# Fitting a nanobody to a mixed surface on MraZ

A surface that sets oily side chains among charged ones poses a double problem: a binder must cover the nonpolar parts while accommodating the acids and bases beside them. This site on the transcriptional regulator MraZ, from Acidithiobacillus ferrooxidans, is such a surface. All structures and outcomes here are computed rather than measured, with each effect taken from a comparison of predicted interfaces.

Target sequence: MFRGTHRHSLDSKGRMNVPARFRDWLNAHCDGQLVVTIDAQSQKGERCLVAYPLPTWEKVERRIAELPSNNPAARQFQRLFVGQSEELRLDAQARILLSPNLRKFAELDKELVLVGQIDKFEIWDAARWDACQETWLSGADGFACLGDLVL

Starting nanobody: AVQLQASGGGFVQPGGSLRLSCAASGFTTSLSSENWFRQAPGKEREFVSEIIRIFGVTYYADSVKGRFTISRDNSKNTVYLQMNSLRAEDTATYYCAKSLSFLDLSEEDLYWGQGTQVTVSS

Backbone model:
């Protein structure tokens, strides 16, 4: 499972490493195969990518395929979420190549943060992640949205 | 926090109608969905209906399709289940449930309300 925050670099060609624990899990369970797409709930200033192990993606994709083709909002969601998705495989150095479109969406620069989400992980620009995290932890609406949550 | 309150259950004769309500409070996203499930005594809980907030798309179990209608009133943050042409096999405790994203595929990701009893008998 994917846990924690991990800082990595994006090279000039758009390659990034994954943490060794993420690599080991991906190689053991799905032969290093994953799908990267945009985060469907991203807002301006909080844009990120989401990486799904291939088996998890196949379940998500089946759910999306059930949406009716005659619903305009569902079609737009499919164009963006599925249409921007890229099937990738870890190379021998545990790297993946992020396309220019994905890098532009998440406004990625040279430094990245990977955020574990149990069965998937997010890919953030490091500066943007730090700014968002500061807002979430120190703002009036930080942990307030968790007030009734029983952990 | 997400809180759900289901109401509107009761006794009804076969062929009758009931409308269940589920008032929700707390956090909601554009990808949220609201669901109805039911559980008859001695049976597993089963899916009844879903409405996905951003699309307005509705889904129904085959056993209720054409008889039940799910709807939302955004101004009251309330989801309804209109149940028509009720049958004895519709007797169950009905639960409303909310997902913060319709892409979350496990019942473990749902926020559940308390159940309301529906009894269909002559």

Numbering is sequential along each chain and follows no antibody scheme. At the start, the binder's Phe55 in CDR2 and Phe102, Leu103 and Leu105 in CDR3 rest against the target's helices. Binder Glu50 pairs with target Arg63, and CDR1 meets target Ala40 and Gln41. Every mutation is in the binder, and each candidate is built from and compared with the template, the best design so far.

## The target's loops

The first candidate, Val57→Thr/Ser99→Ala/Ser106→His/Asp109→Leu, is predicted to bind better. In CDR3, Ser106 and Asp109 have no stable partner, whereas His106 and Leu109 both lie against target Ile118. Thr57 in CDR2 touches target Pro68 as valine does, and position 99 stays out of contact. Binder Leu100 gains a backbone hydrogen bond to target Gln41, while binder Phe102 stops leaning on target Arg63.

Covering an isoleucine with a ring and an aliphatic side chain is a plausible source of the gain, though no single mutation can take the credit. All four enter the template.

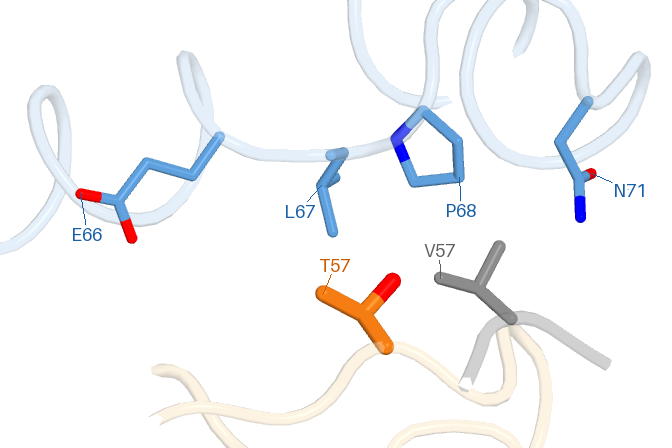
Val57→Thr is shown near target Pro68 and Asn71, with the old side chain gray, the new one orange and target residues blue. In every panel, a dashed line is a polar contact in that particular model; the discussion ignores those that don't recur across predictions.

With Phe27→Thr in CDR1, predicted affinity is about unchanged. The phenylalanine only grazes target Asp148, and the threonine settles against target Gly147, while nearby CDR1 residues reach target Leu149 and Leu151. These contacts with the target's C-terminal tail bring no evident benefit, so Phe27 stays.

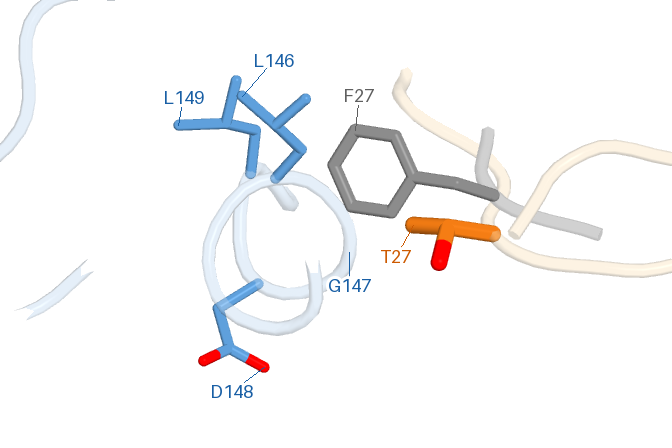
Phe27→Thr is shown beside target Leu146, Gly147, Asp148 and Leu149.

## CDR3 across the helices and Ile118

Tyr59→Glu/Leu103→Phe/Asp104→Arg/Tyr111→Leu is expected to reduce affinity. Binder Asp104 forms a salt bridge with target Lys120, which arginine gives up while bringing a positive charge near target Arg63. Glu59 in CDR2 pairs with that arginine but sits close to target Glu66, an acid the tyrosine simply rests against.

Binder Phe103 keeps leucine's nonpolar partners and adds target Val60, but loses a backbone hydrogen bond to target Lys120. Binder Leu111 finds target Leu149, and the pose shifts. Charge repulsion may outweigh the added packing, although the four effects cannot be separated. The template is kept.

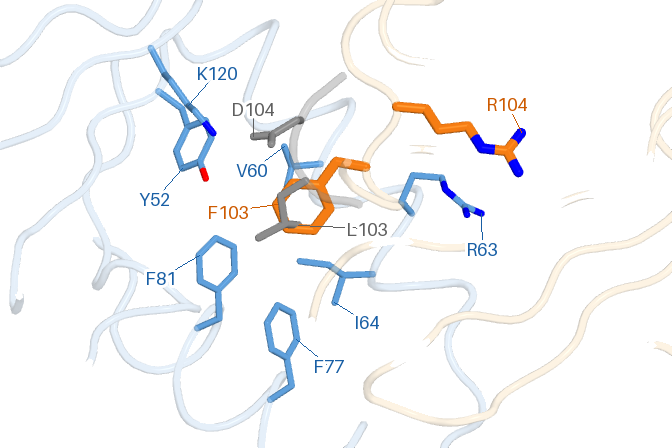
Leu103→Phe/Asp104→Arg is shown with target residues including Val60, Arg63, Phe77 and Lys120.

His106→Asn is expected to hurt. The histidine lies on target Ile118, but the smaller, polar asparagine finds no lasting partner. The nanobody shifts, and its Leu105 slips off target Val60 and Arg63. This suggests that the ring helps seat the neighbouring stretch of CDR3, and His106 is retained.

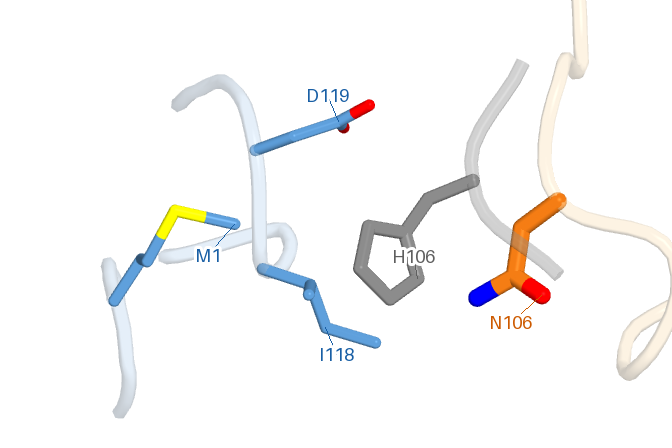
His106→Asn is shown with target Met1, Ile118 and Asp119.

Phe102→Trp leaves predicted affinity roughly level. Both residues make a backbone hydrogen bond to target Arg63 and touch target Phe77. The larger indole also lies against target Arg63, Ile64 and Leu67, but binder Leu31 loses its contact with Phe77. There seems to be room for a bigger ring without a net reward, so Phe102 remains.

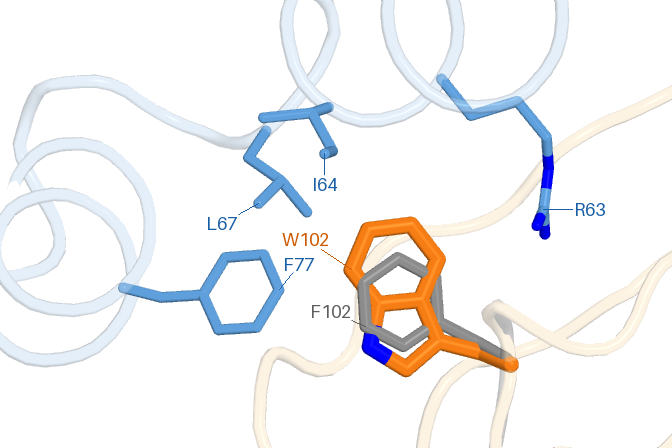
Phe102→Trp is shown among target Arg63, Ile64, Leu67 and Phe77.

## CDR2 and the flanks of CDR3

Predicted affinity increases with Arg53→Pro. Neither residue at this CDR2 position holds a contact with the target, and the one gain elsewhere is binder Leu103 reaching target Val60. The contacts explain little here. Proline may restrain the loop that carries Phe55, or removing a positive charge may help. Pro53 joins the template.

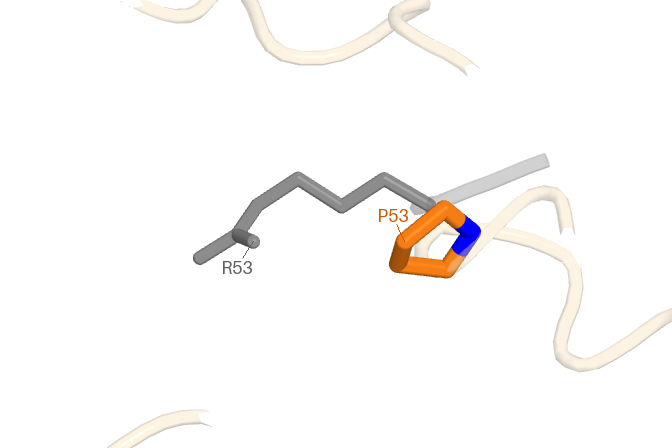
Arg53→Pro is shown with no target residue near enough to draw.

On this template, His106→Asn is again predicted to bind worse. Histidine here touches target Met1 as well as Ile118, whereas asparagine merely brushes target Asp119. Binder Glu108 also loses a salt bridge to target Arg3, and binder Leu103 leaves target Phe77. The same result in two backgrounds strengthens the inference that the ring supports the surrounding CDR3 contacts. His106 stays.

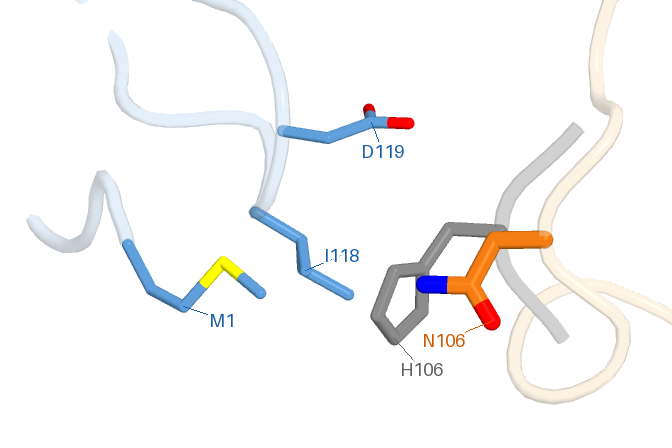
His106→Asn is shown next to target Met1, Ile118 and Asp119.

Glu34→Met/Pro53→Leu/His106→Ser/Leu109→Glu is expected to reduce affinity sharply. Binder positions 34 and 53 have no stable contacts before or after, but both CDR3 mutations give up packing against target Ile118. Glu109 gains a salt bridge to target Lys120 at the price of approaching target Asp119. Farther away, binder Phe55 loses its backbone hydrogen bond to target Asn71. Lost nonpolar cover and removal of the proline may both contribute, and none of these mutations is kept.

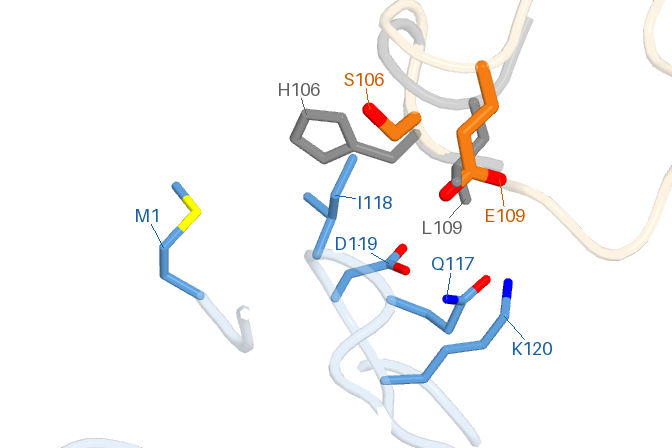
Leu109→Glu/His106→Ser is shown with target Met1 and the stretch from Gln117 to Lys120.

Glu107→Pro is expected to make little difference. Neither side chain engages the target from this CDR3 position, which may be why the swap is tolerated. New contacts between the binder's N terminus and target Asp148 bring no clear advantage, and Glu107 remains.

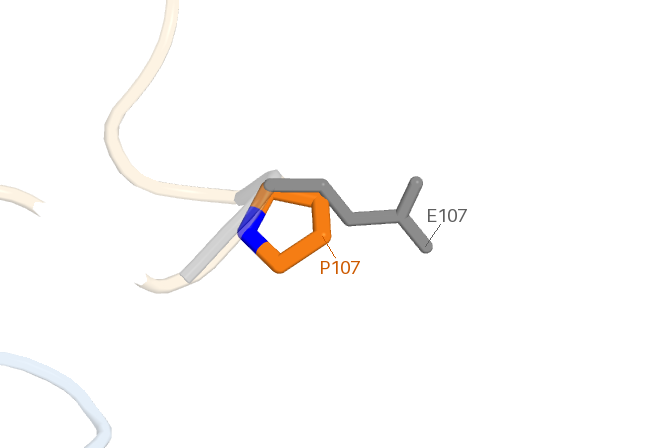
Glu107→Pro is shown without target residues, as none lies close by.

Ser101→Asn is predicted to bind about as well as the template. Serine skims target Gln41 and the longer asparagine rests against it, but binder Thr29 stops packing against that same glutamine. One contact appears to replace another, and Ser101 is kept.

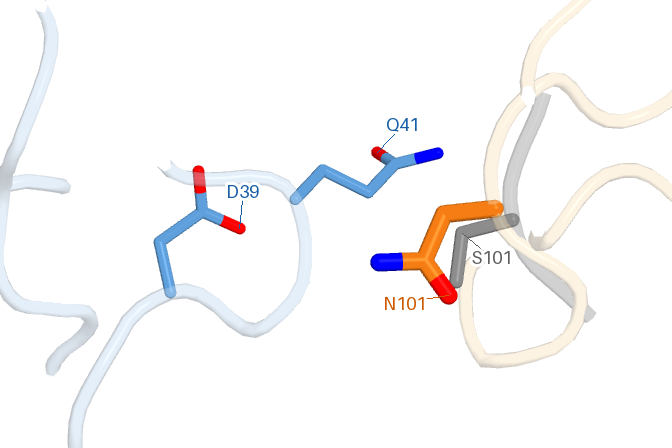
Ser101→Asn is shown beside target Asp39 and Gln41.

## The helical face and its charged border

For Thr28→Val/Tyr59→Glu/Phe102→Met/Glu108→Ser, predicted affinity decreases greatly. Met102 preserves the backbone hydrogen bond to target Arg63 but lacks the ring's contacts with target Leu67 and Phe77. Ser108 gives up the salt bridge to target Arg3, and Glu59 again places an acid near target Glu66. Val28 gains packing and a backbone hydrogen bond with target Leu151, but extra hold on the tail apparently cannot offset the combined losses. The template stands.

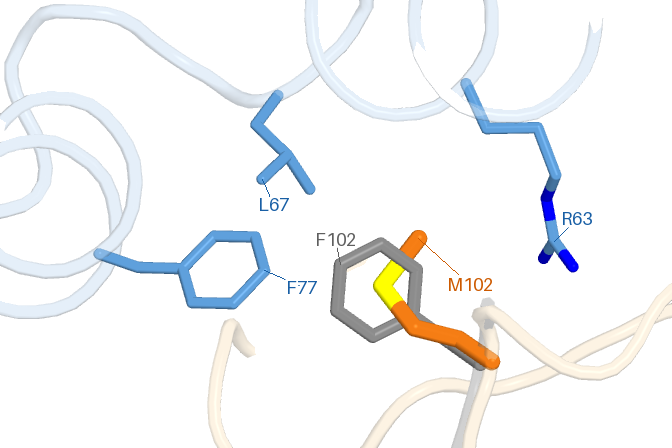
Phe102→Met is shown with target Arg63, Leu67 and Phe77.

Phe27→Asp/Leu103→Tyr/Leu105→Val/Glu108→Met is expected to hurt slightly. Tyr103 keeps leucine's partners, target Val60, Ile64, Phe77 and Phe81, while the shorter Val105 no longer reaches Val60. Met108 loses glutamate's contacts with target Arg3 and Ile118, and Asp27 gives up only a faint touch on the tail.

The pose shifts, and binder Asp104 parts from target Lys120. Continued cover of the nonpolar patch from position 103 may limit the damage, but the candidate is set aside.

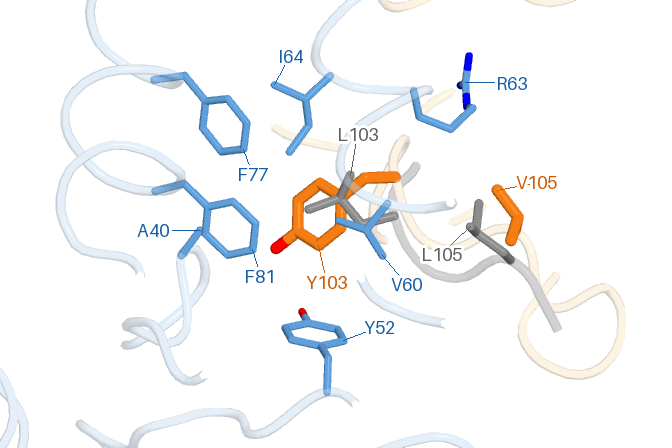
Leu103→Tyr/Leu105→Val is shown with target residues including Val60, Ile64, Phe77 and Phe81.

Phe27→Ser/Phe55→Glu/Tyr59→Asn/Leu103→Glu is predicted to bind far worse. The nanobody cannot be placed reliably, so its new contacts are unknown. In the template, binder Phe27 and Tyr59 make only glancing contacts, whereas Phe55 covers target Leu67, Ala73, Ala74 and Phe77, and binder Leu103 covers the adjoining nonpolar patch. Burying a carboxylate without a partner is costly, which makes the two glutamates the likeliest causes. Nothing is carried forward.

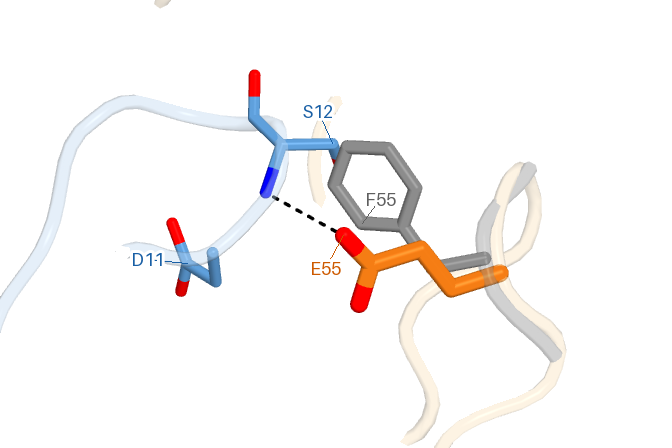
Phe55→Glu is shown with the old binder laid onto the new pose, near target Asp11 and Ser12.

With Ser33→Ala/Glu34→Met/His106→Ser/Leu109→Glu, predicted affinity decreases. The two CDR1 positions stay out of contact. Ser106 and Glu109 again abandon target Ile118, and the glutamate sits near target Asp119, this time without a salt bridge.

The loss is milder than in the earlier candidate that shares three of these mutations and also replaces Pro53. That fits a useful role for proline, although Ser33→Ala clouds the comparison. The template is unchanged.

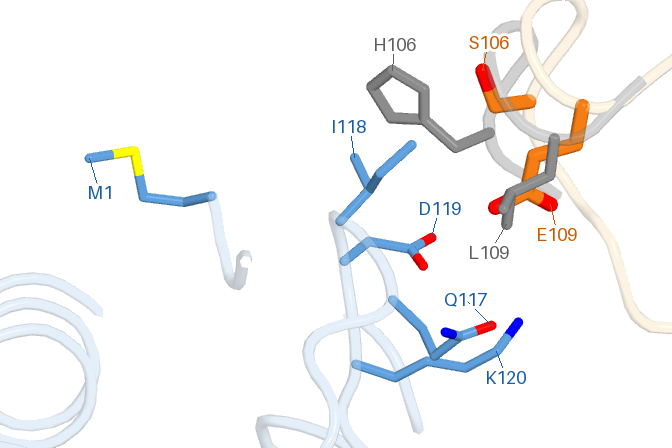
Leu109→Glu/His106→Ser is shown near target Met1, Ile118, Asp119 and Lys120.

Glu50→Asp in CDR2 is expected to enhance affinity slightly. Both acids form a salt bridge with target Arg63, and binder Leu103 loses its contact with target Val60. The shorter side chain may hold the charge pair with less freedom to lose, but the contacts alone do not explain the gain. Asp50 is adopted.

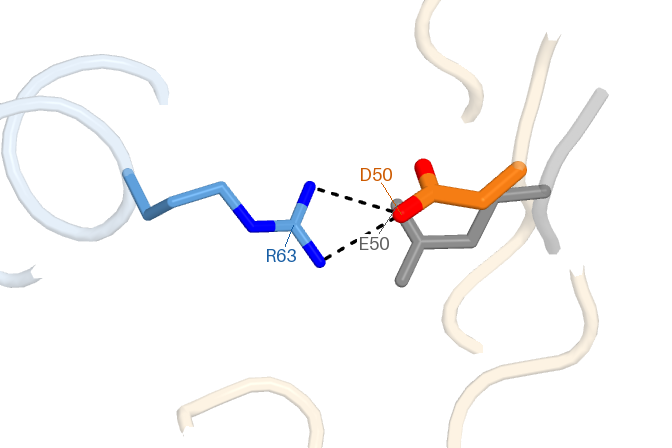
Glu50→Asp is shown with target Arg63.

## The whole interface

The best design overall carries Glu50→Asp/Arg53→Pro/Val57→Thr/Ser99→Ala/Ser106→His/Asp109→Leu. It is predicted to bind far better than the starting nanobody, with moderate confidence in the modelled interface.

Final nanobody: AVQLQASGGGFVQPGGSLRLSCAASGFTTSLSSENWFRQAPGKEREFVSDIIPIFGTTYYADSVKGRFTISRDNSKNTVYLQMNSLRAEDTATYYCAKALSFLDLHEELLYWGQGTQVTVSS

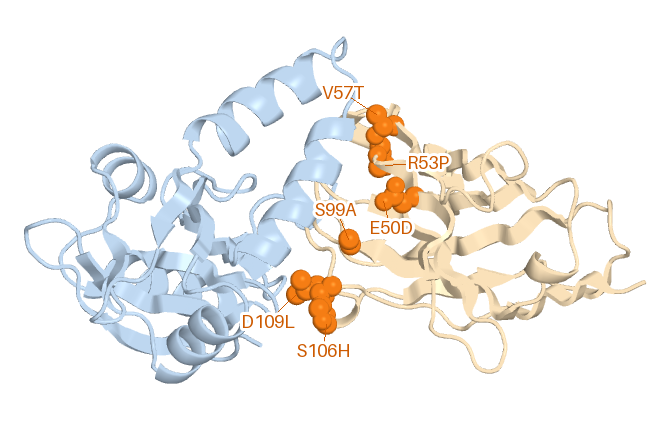
The final complex is shown with the target pale blue, the binder pale orange and the side chains that differ from the start as orange spheres.

The predictions favor nonpolar cover on the target's helices, supplied by binder Phe55, an aromatic ring at 102, and leucines at 103 and 105. They also favor covering target Ile118 with binder His106 and Leu109. Histidine has direct support from single mutations, while the evidence for Phe55 and the leucines comes from contacts and grouped changes. Proline is preferred to arginine at binder position 53, despite making no steady contact.

Around these patches, the favored design pairs binder acids with target bases: Asp50 with Arg63, Asp104 with Lys120, and Glu108 with Arg3. The predictions argue against acids at binder positions 55 and 103, which face nonpolar surface, and at 59 and 109, which lie near target acids. They also disfavor small polar residues at 106 and, less certainly, arginine at 104. Extra contacts with the target's tail show no predicted benefit on their own.